Editing a minibinder against Selenoprotein F from Rhabditida

Target sequence: MDCRCSANKVEAEHKKYPLAHIEICECNLARFPQVQAFVKSDMVNQWGSHVKVRHVRGTLPTIKLKDVYGETQQTMNIEKWDTDTITEFLNAWIDY

Starting binder sequence: SRIRRLRRKLRRMRRFVLENGNSASIEERRRTQRSISEFLDEAAELGLATDEEIAEARELIESTDPDDPEDFRSMLVYFYIRMRRPLRAAD

The predicted pose of the binder on its target:
């Protein structure tokens, strides 16, 4: 018999990545208090080595999703996001 | 049901988000933005999110420039993430 509850779930089509870099610049980070709170607290450590903070001069807050070879596959501006949204994004897009 | 319809809309938006490197037309982005507004109206009627959550989502959506693909994509991902949680909890 078909309990196709999982057939209604297309969440499995969502591609995940082994690594994310959160790129920020201290030069402007105070303008983005939610991003600042995220990267400056233990929230960013939830994924271990799968999430790394990179300091890139002049950048706006950005998440880069990378494959196993370290090549960037997606780039996401996160300057308007809150800490909950950043957390949920990484939970959904990181393969760990 | 109304919740099933909202889940279907959300899945469609996820697929839109997953098309990395393919930009939707301006018409598609505007249509999607209207669909999100309708979603929020219905979610509010069904009590699926607090008034505060609805207001926050509307403010971000209203501040989003559909002619800027990166801004639009960021808004869409934000919306998908914030709204999937209450729909998931309804399971």
């Amino acid at each position: 018999m078909d309990c196709r509850c999982s057939a209604n779930k297309v969440e499995a089509e969502h591609k995940k990545y082994p690594l994310a870099h959160i790129e920020i610049c201290e030069c402007n980070l105070a303008r983005f208090p939610q991003v600042q709170a995220f990267v400056k607290s233990d929230m960013v450590n939830q994924w271990g080595s799968h999430v790394k903070v990179r300091h890139v001069r002049g950048t706006l807050p950005t998440i880069k999703l990378k494959d196993v070879y370290g090549e960037t596959q997606q780039t996401m501006n996160i300057e308007k996001w809150d800490t909950d949204t950043i957390t949920e994004f990484l939970n959904a897009w990181i393969d760990y | 049901s109304r919740i099933r319809r909202l889940r279907r809309k959300l899945r469609r938006m996820r697929r839109f988000v997953l098309e990395n490197g393919n930009s939707a037309s301006i018409e598609e982005r505007r249509r999607t933005q209207r669909s999100i507004s309708e979603f929020l109206d219905e979610a509010a009627e069904l009590g699926l999110a607090t008034d505060e959550e609805i207001a926050e989502a509307r403010e971000l959506i209203e501040s989003t420039d559909p002619d800027d693909p990166e801004d639009f994509r960021s808004m869409l991902v934000y919306f998908y993430i914030r709204m999937r949680r209450p729909l998931r909890a309804a399971d």

The structures and outcomes below are all predictions from computation, and none has been checked by experiment.

1. With the starting binder as the baseline, what do Ile81→Lys and Arg88→Thr, both in helix 4, do? Result: The mutant is predicted to diminish binding sharply, and no reliable pose emerges. In the baseline, Ile81 rests against the target's Thr85, Glu88, Phe89 and Trp93, while Arg88 has no lasting contact. Burying a charge in this largely nonpolar patch is the likelier cause, though the edits are not separated.

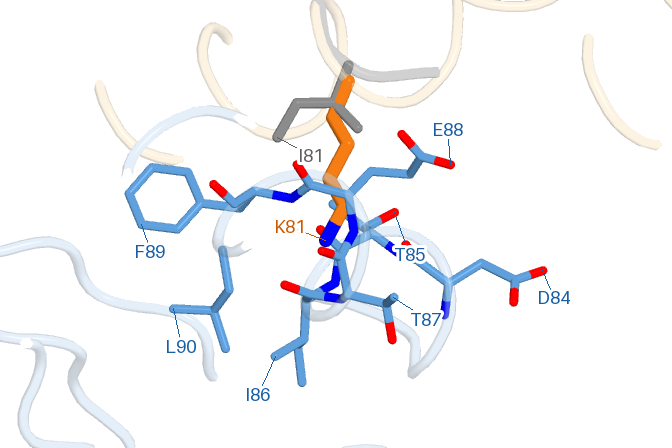
Ile81→Lys, laid onto the baseline pose near target Thr85, Glu88 and Phe89, with the old side chain gray, the new one orange and target residues blue. In every panel, a dashed line is a polar contact in that particular model; only those that persist from model to model count as bonds in the text.

2. How does the binder fare with Arg15→Leu in helix 1 and Arg84→Glu in helix 4? Result: This pair is predicted to diminish binding. Leu15 only grazes the target's Ala12, and Glu84 loses the arginine's light contact with target Glu88 and Ala92. The binder shifts, breaking its Asn20 hydrogen bond to target Gln74. Repulsion between the new glutamate and Glu88 may contribute.

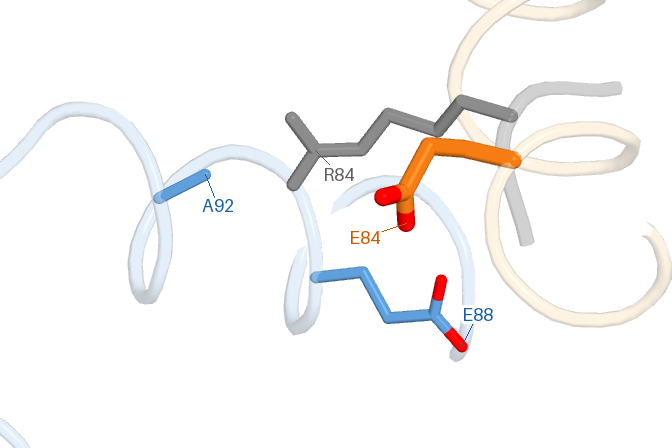
Arg84→Glu beside target Glu88 and Ala92.

3. What follows from Arg73→Asn and Arg82→Asn in helix 4? Result: The edits are predicted to diminish binding. Arg73 hydrogen-bonds to the target's Gln74 and Thr75 backbone and lies against its Met76, while Arg82 forms a salt bridge with its Asp82. The short, neutral asparagines keep none of this, probably for lack of reach and charge. The binder moves toward target Trp93, and its Asp71 loses a salt bridge to target Lys80.

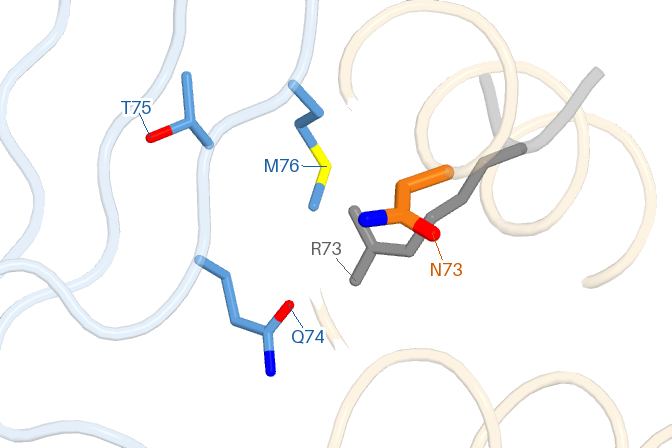
Arg73→Asn with target Gln74, Thr75 and Met76.

4. What happens with Tyr80→Ile and Ile81→Thr, neighbors in helix 4? Result: The model expects them to diminish binding. Both original residues touch the target's Trp93, and neither replacement does, although Thr81 still meets target Thr85, Glu88 and Phe89. In the shifted pose, binder Arg14 reaches target His14 and Trp93, apparently without making up for the lost nonpolar surface.

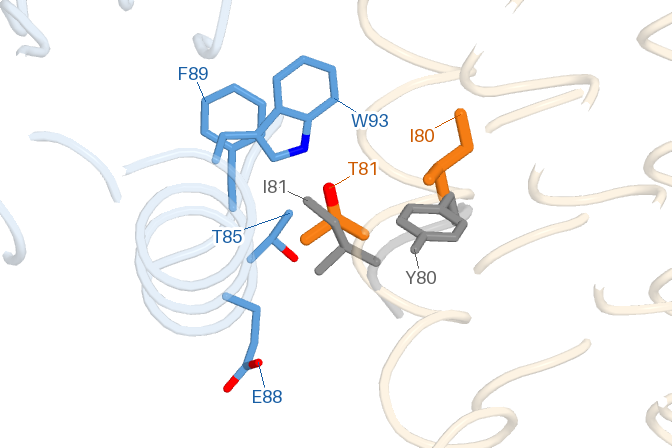
Tyr80→Ile and Ile81→Thr with target Thr85, Glu88, Phe89 and Trp93.

5. What is the effect of Leu60→Lys in helix 3 with Arg82→Lys in helix 4? Result: Predicted binding is about the same, and the baseline stays. Lys60 trades leucine's packing on the target's Lys80 for a hydrogen bond to that residue's backbone. Lys82 keeps the salt bridge to target Asp82 and adds a hydrogen bond to target Thr85. Elsewhere, binder Asn20 releases target Gln74 and binder Ile81 leaves target Trp93, so gains and losses may cancel.

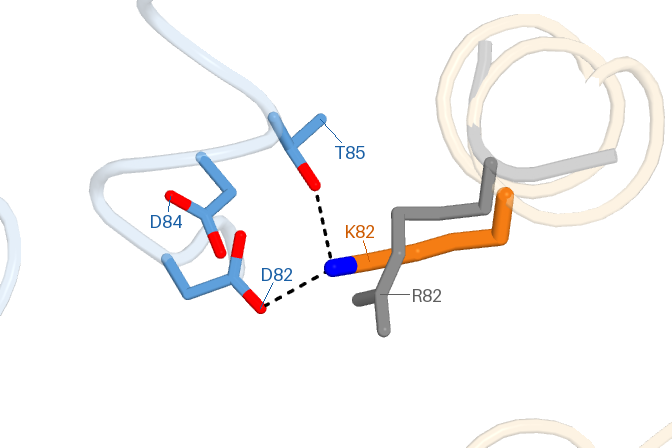
Arg82→Lys near target Asp82, Asp84 and Thr85.

6. How do Tyr80→Lys and Arg84→Tyr in helix 4 compare with the baseline? Result: Together they are predicted to diminish binding. Lys80 still lies against the target's Trp93 and gains a hydrogen bond to its His14, but Tyr84 finds no regular partner. The pose changes, and binder Asn20 loses target Gln74. As in mutant 2, removing the positive charge near target Glu88 could be part of the cost.

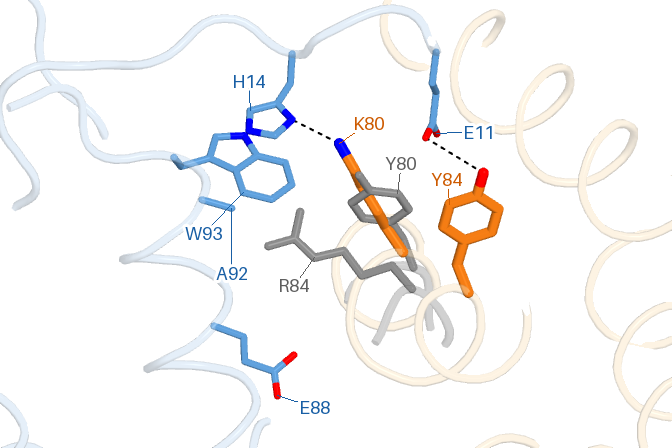
Tyr80→Lys and Arg84→Tyr with target His14, Glu88, Ala92 and Trp93.

7. What comes of Arg73→Trp and Ser74→Ala in helix 4? Result: These edits are predicted to diminish binding greatly, leaving the binder without a dependable placement. Ser74 normally hydrogen-bonds to the target's Asn77 backbone and to its Trp81, and alanine lacks the hydroxyl needed for the side-chain part of that network. Tryptophan also removes arginine's hydrogen-bonding tip, so either edit could be responsible.

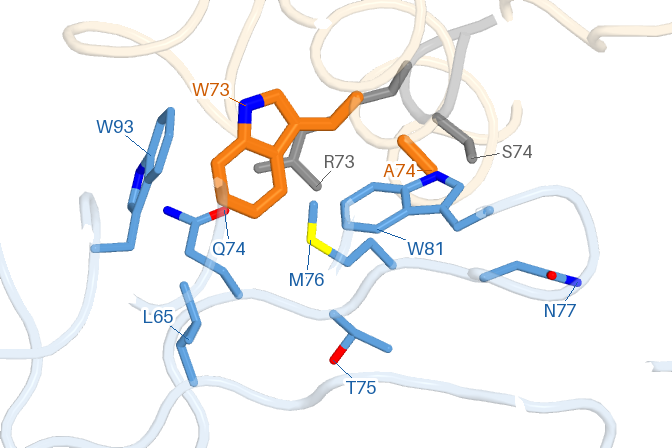
Arg73→Trp and Ser74→Ala with target Gln74, Met76, Asn77 and Trp81.

8. What about Arg73→Phe and Ser74→Trp at the same positions? Result: The prediction is that they severely diminish binding, and the model cannot settle on a pose. Serine sits close to the target's Asn77 and Trp81, where a bulky indole probably has no room. The separate effect of Phe73 cannot be read from this pair.

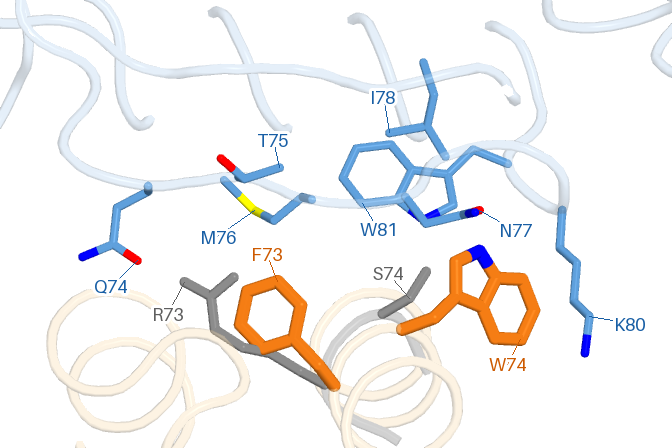
Arg73→Phe and Ser74→Trp with target Met76, Asn77, Lys80 and Trp81.

9. What do Arg11→Glu in helix 1 and Ser74→Leu in helix 4 do? Result: The mutant is expected to diminish binding drastically, with no trustworthy pose. Arg11 has no stable contact with the target, so suspicion falls mainly on Leu74, which adds bulk and removes the hydroxyl facing target Asn77 and Trp81. The charge reversal at position 11 may also matter.

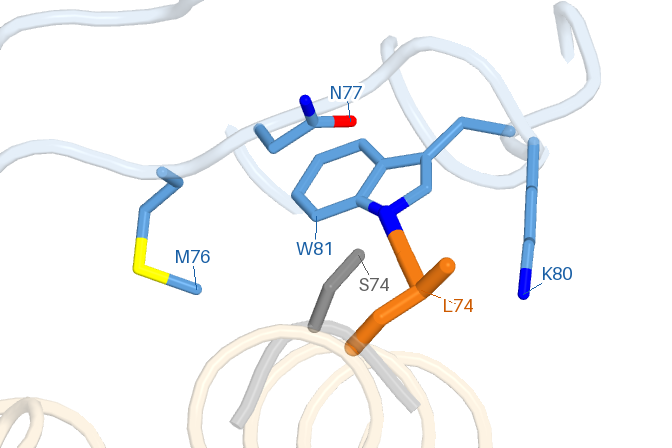
Ser74→Leu beside target Met76, Asn77, Lys80 and Trp81.

10. How does the binder respond to Asn20→Gln in helix 1 and Ser63→Trp in helix 3? Result: In the model, they diminish binding by a wide margin. Gln20 drops asparagine's hydrogen bond to the target's Gln74. Ser63 only brushes target Lys80, whereas Trp63 bonds to it through its own backbone, but binder Ser74 loses its backbone hydrogen bond to target Trp81. Mutant 5 tolerates losing the Asn20 bond, so disturbance around Ser74 seems the better explanation.

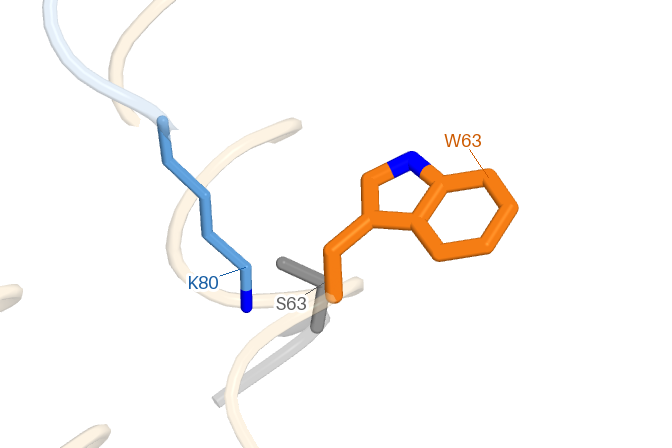
Ser63→Trp next to target Lys80.

11. What is the outcome of Ser74→Asn and Val77→Thr in helix 4? Result: They are predicted to diminish binding steeply, and no convincing complex forms. Asparagine can hydrogen-bond, but with a different length and geometry from serine. Threonine matches valine's shape yet brings a hydroxyl to the nonpolar spot that Val77 fills among the target's Met76, Trp81 and Phe89. Both changes are plausible causes.

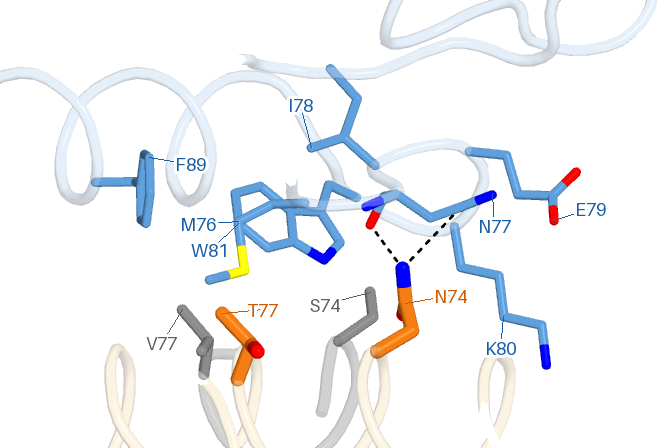
Ser74→Asn and Val77→Thr with target Met76, Asn77, Trp81 and Phe89.

12. Where do Asp71→Thr and Val77→Ile in helix 4 leave the design? Result: This combination is predicted to diminish binding heavily. Neutral Thr71 gives up the salt bridge to the target's Lys80. Ile77 keeps valine's partners, target Met76, Trp81 and Phe89, but binder Arg73 comes off Met76 and binder Asn20 off target Gln74. The missing charge pair, crowding by the extra carbon, or both could account for the drop.

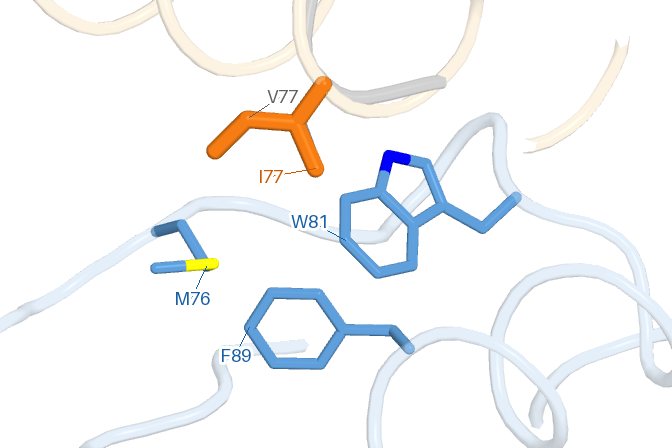
Val77→Ile among target Met76, Trp81 and Phe89.

13. What happens with Arg11→Lys in helix 1 and Tyr80→Phe in helix 4? Result: The pair is predicted to diminish binding sharply, and the pose becomes uncertain. Arg11 has no persistent partner, and phenylalanine retains the ring that Tyr80 sets against the target's Trp93. The contacts do not explain so large a loss from such conservative edits.

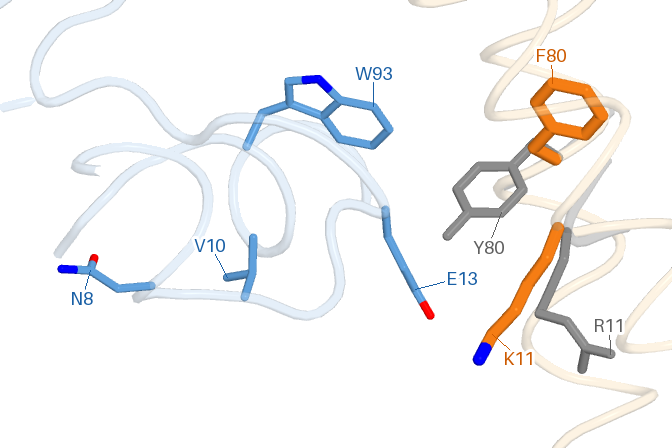
Arg11→Lys and Tyr80→Phe with target Asn8, Val10, Glu13 and Trp93.

14. What does Arg85→Lys in helix 4 do by itself? Result: It is predicted to boost binding, and this mutant becomes the baseline. Arginine makes only glancing contact with the target's Glu88, while lysine forms a salt bridge with it. Since this edit stands alone, it earns the credit. The charge is unchanged, so lysine presumably places it better.

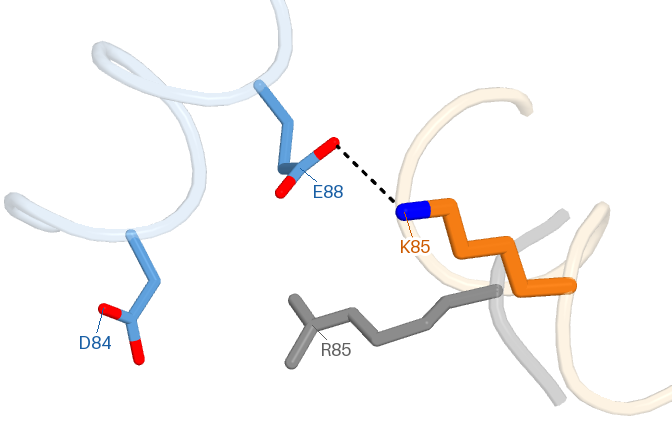
Arg85→Lys near target Asp84 and Glu88.

15. How do Leu18→Met in helix 1 and Thr64→Ser in a loop affect this baseline? Result: They are expected to diminish binding and are not kept. Leu18 rests on the target's His14, whereas Met18 moves to its Gln74 and Trp93, with a backbone hydrogen bond to Gln74. Ser64 loses threonine's faint contact with target Lys80, and as the binder shifts, its Leu60 and Ser63 lose their hold on that lysine too. Helix 1 seems to gain at the expense of helix 3.

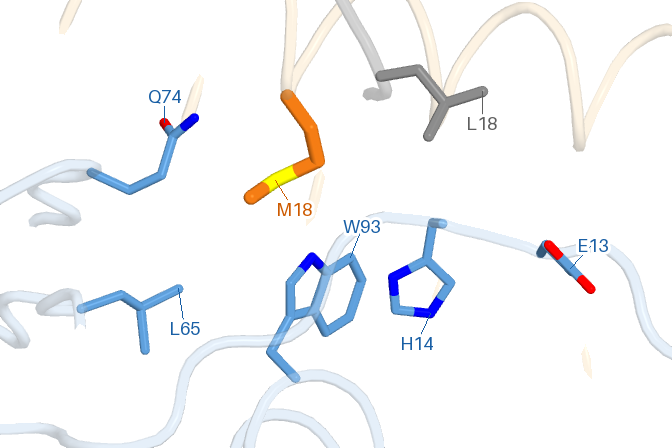
Leu18→Met with target His14, Leu65, Gln74 and Trp93.

16. What follows from Asn22→Arg in a loop and Arg82→Lys in helix 4? Result: The mutant is predicted to boost binding, and both edits enter the baseline. Position 22 has no consistent target contact before or after. Lys82 again keeps the salt bridge to target Asp82 and adds a hydrogen bond to target Thr85. That bond may help, but the same edit brings no net gain in mutant 5, so it cannot take sole credit.

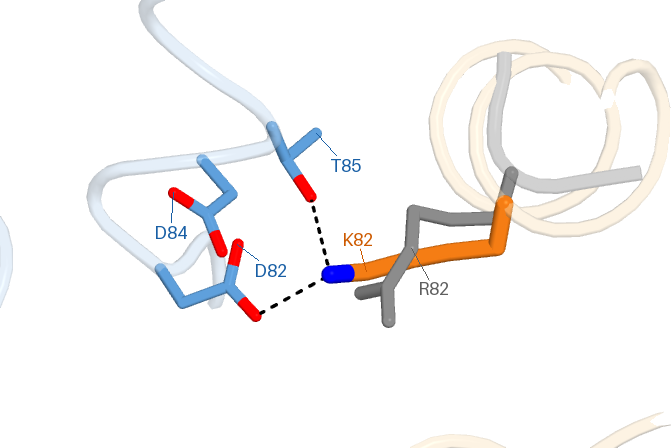
Arg82→Lys with target Asp82, Asp84 and Thr85.

17. What is the effect of Leu18→Trp in helix 1 with Tyr78→Ile in helix 4? Result: The edits are predicted to diminish binding, so the baseline holds. Trp18 leaves the target's His14 and spreads across its Leu65, Gln74, Met76, Phe89 and Trp93. Ile78 keeps tyrosine's contact with target Trp81 but loses target Thr85. As in mutant 15, binder Leu60 and Ser63 lose contacts with target Lys80, suggesting that a larger residue at 18 costs grip elsewhere.

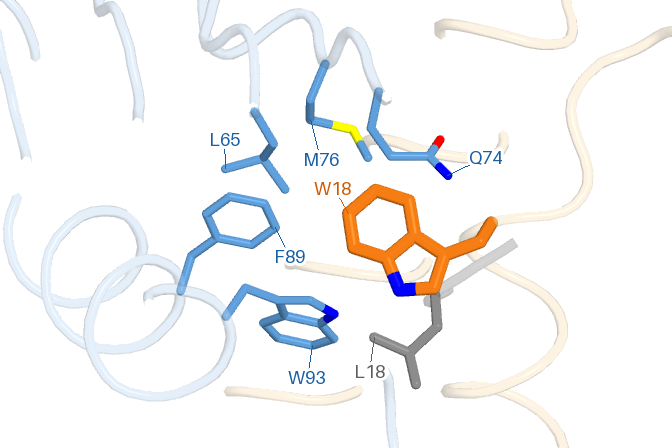
Leu18→Trp, with the old binder laid onto the new pose, near target Leu65, Gln74, Met76, Phe89 and Trp93.

18. What comes of Val17→Ile in helix 1 and Arg73→Tyr in helix 4? Result: The model expects them to boost binding, and both are carried into the baseline. Ile17 just reaches the target's Trp93, where valine had no lasting contact. Tyr73 stays against target Met76 but gives up arginine's hydrogen bonds to target Gln74 and the Thr75 backbone. Binder Arg22 takes over the Thr75 bond, which may offset that loss. An aromatic ring is thus acceptable at 73 here, hinting that the Ser74 edits drive the losses in mutants 7 and 8.

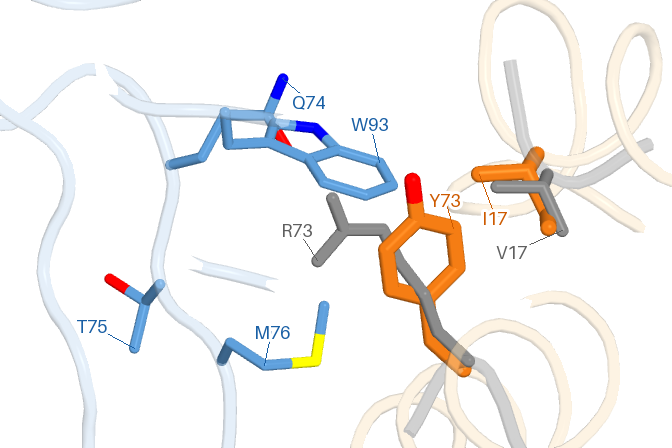
Val17→Ile and Arg73→Tyr with target Gln74, Thr75, Met76 and Trp93.

19. What does Glu53→Gln in helix 3 do by itself? Result: Predicted binding is essentially unchanged, and the edit is not kept. Neither side chain engages the target, which probably explains why removing the charge matters so little.

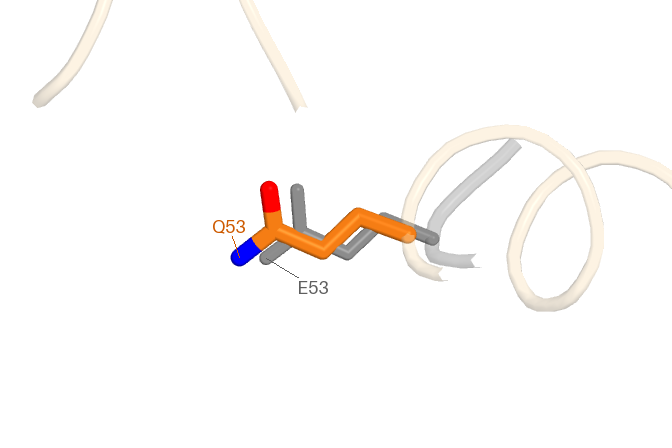
Glu53→Gln, with no target residue close enough to be drawn.

The best design overall is mutant 18, which carries Val17→Ile, Asn22→Arg, Arg73→Tyr, Arg82→Lys and Arg85→Lys. Its interface is modelled with confidence, and it is predicted to bind far better than the starting binder.

Final binder sequence: SRIRRLRRKLRRMRRFILENGRSASIEERRRTQRSISEFLDEAAELGLATDEEIAEARELIESTDPDDPEDFYSMLVYFYIKMRKPLRAAD

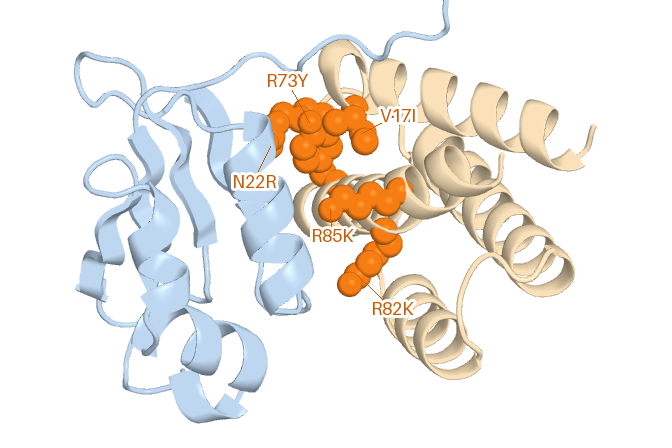
The final complex, with the target pale blue, the binder pale orange and the side chains that differ from the start as orange spheres.

The predictions favor a binder whose helix 4 carries the interface. At its center, they favor a small hydroxyl side chain, Ser74, hydrogen-bonded to the target's Asn77 backbone and Trp81. Beside it, compact nonpolar Val77 and Ile81 cover the patch formed by target Met76, Trp81, Thr85 and Phe89, flanked by aromatic Tyr73 and Tyr78.

Around this core, the predictions favor complementary charges: binder Lys82 against target Asp82, binder Arg84 and Lys85 against target Glu88, and binder Asp71 against target Lys80. Binder Leu60 and Ser63 also hold that lysine, while binder Leu18 rests on target His14 and the long, polar Arg22 reaches target Gln74 and Thr75.

The changes to avoid, all inferred from paired edits, are replacing Ser74, putting polar or charged side chains at 77 or 81, enlarging 18, 63 or 77, and removing the charges at 71, 82 or 84. Tyr80 also seems best left alone, though its role is unclear. Added contacts are not favored when they come at the cost of the hold on target Lys80 and Trp81.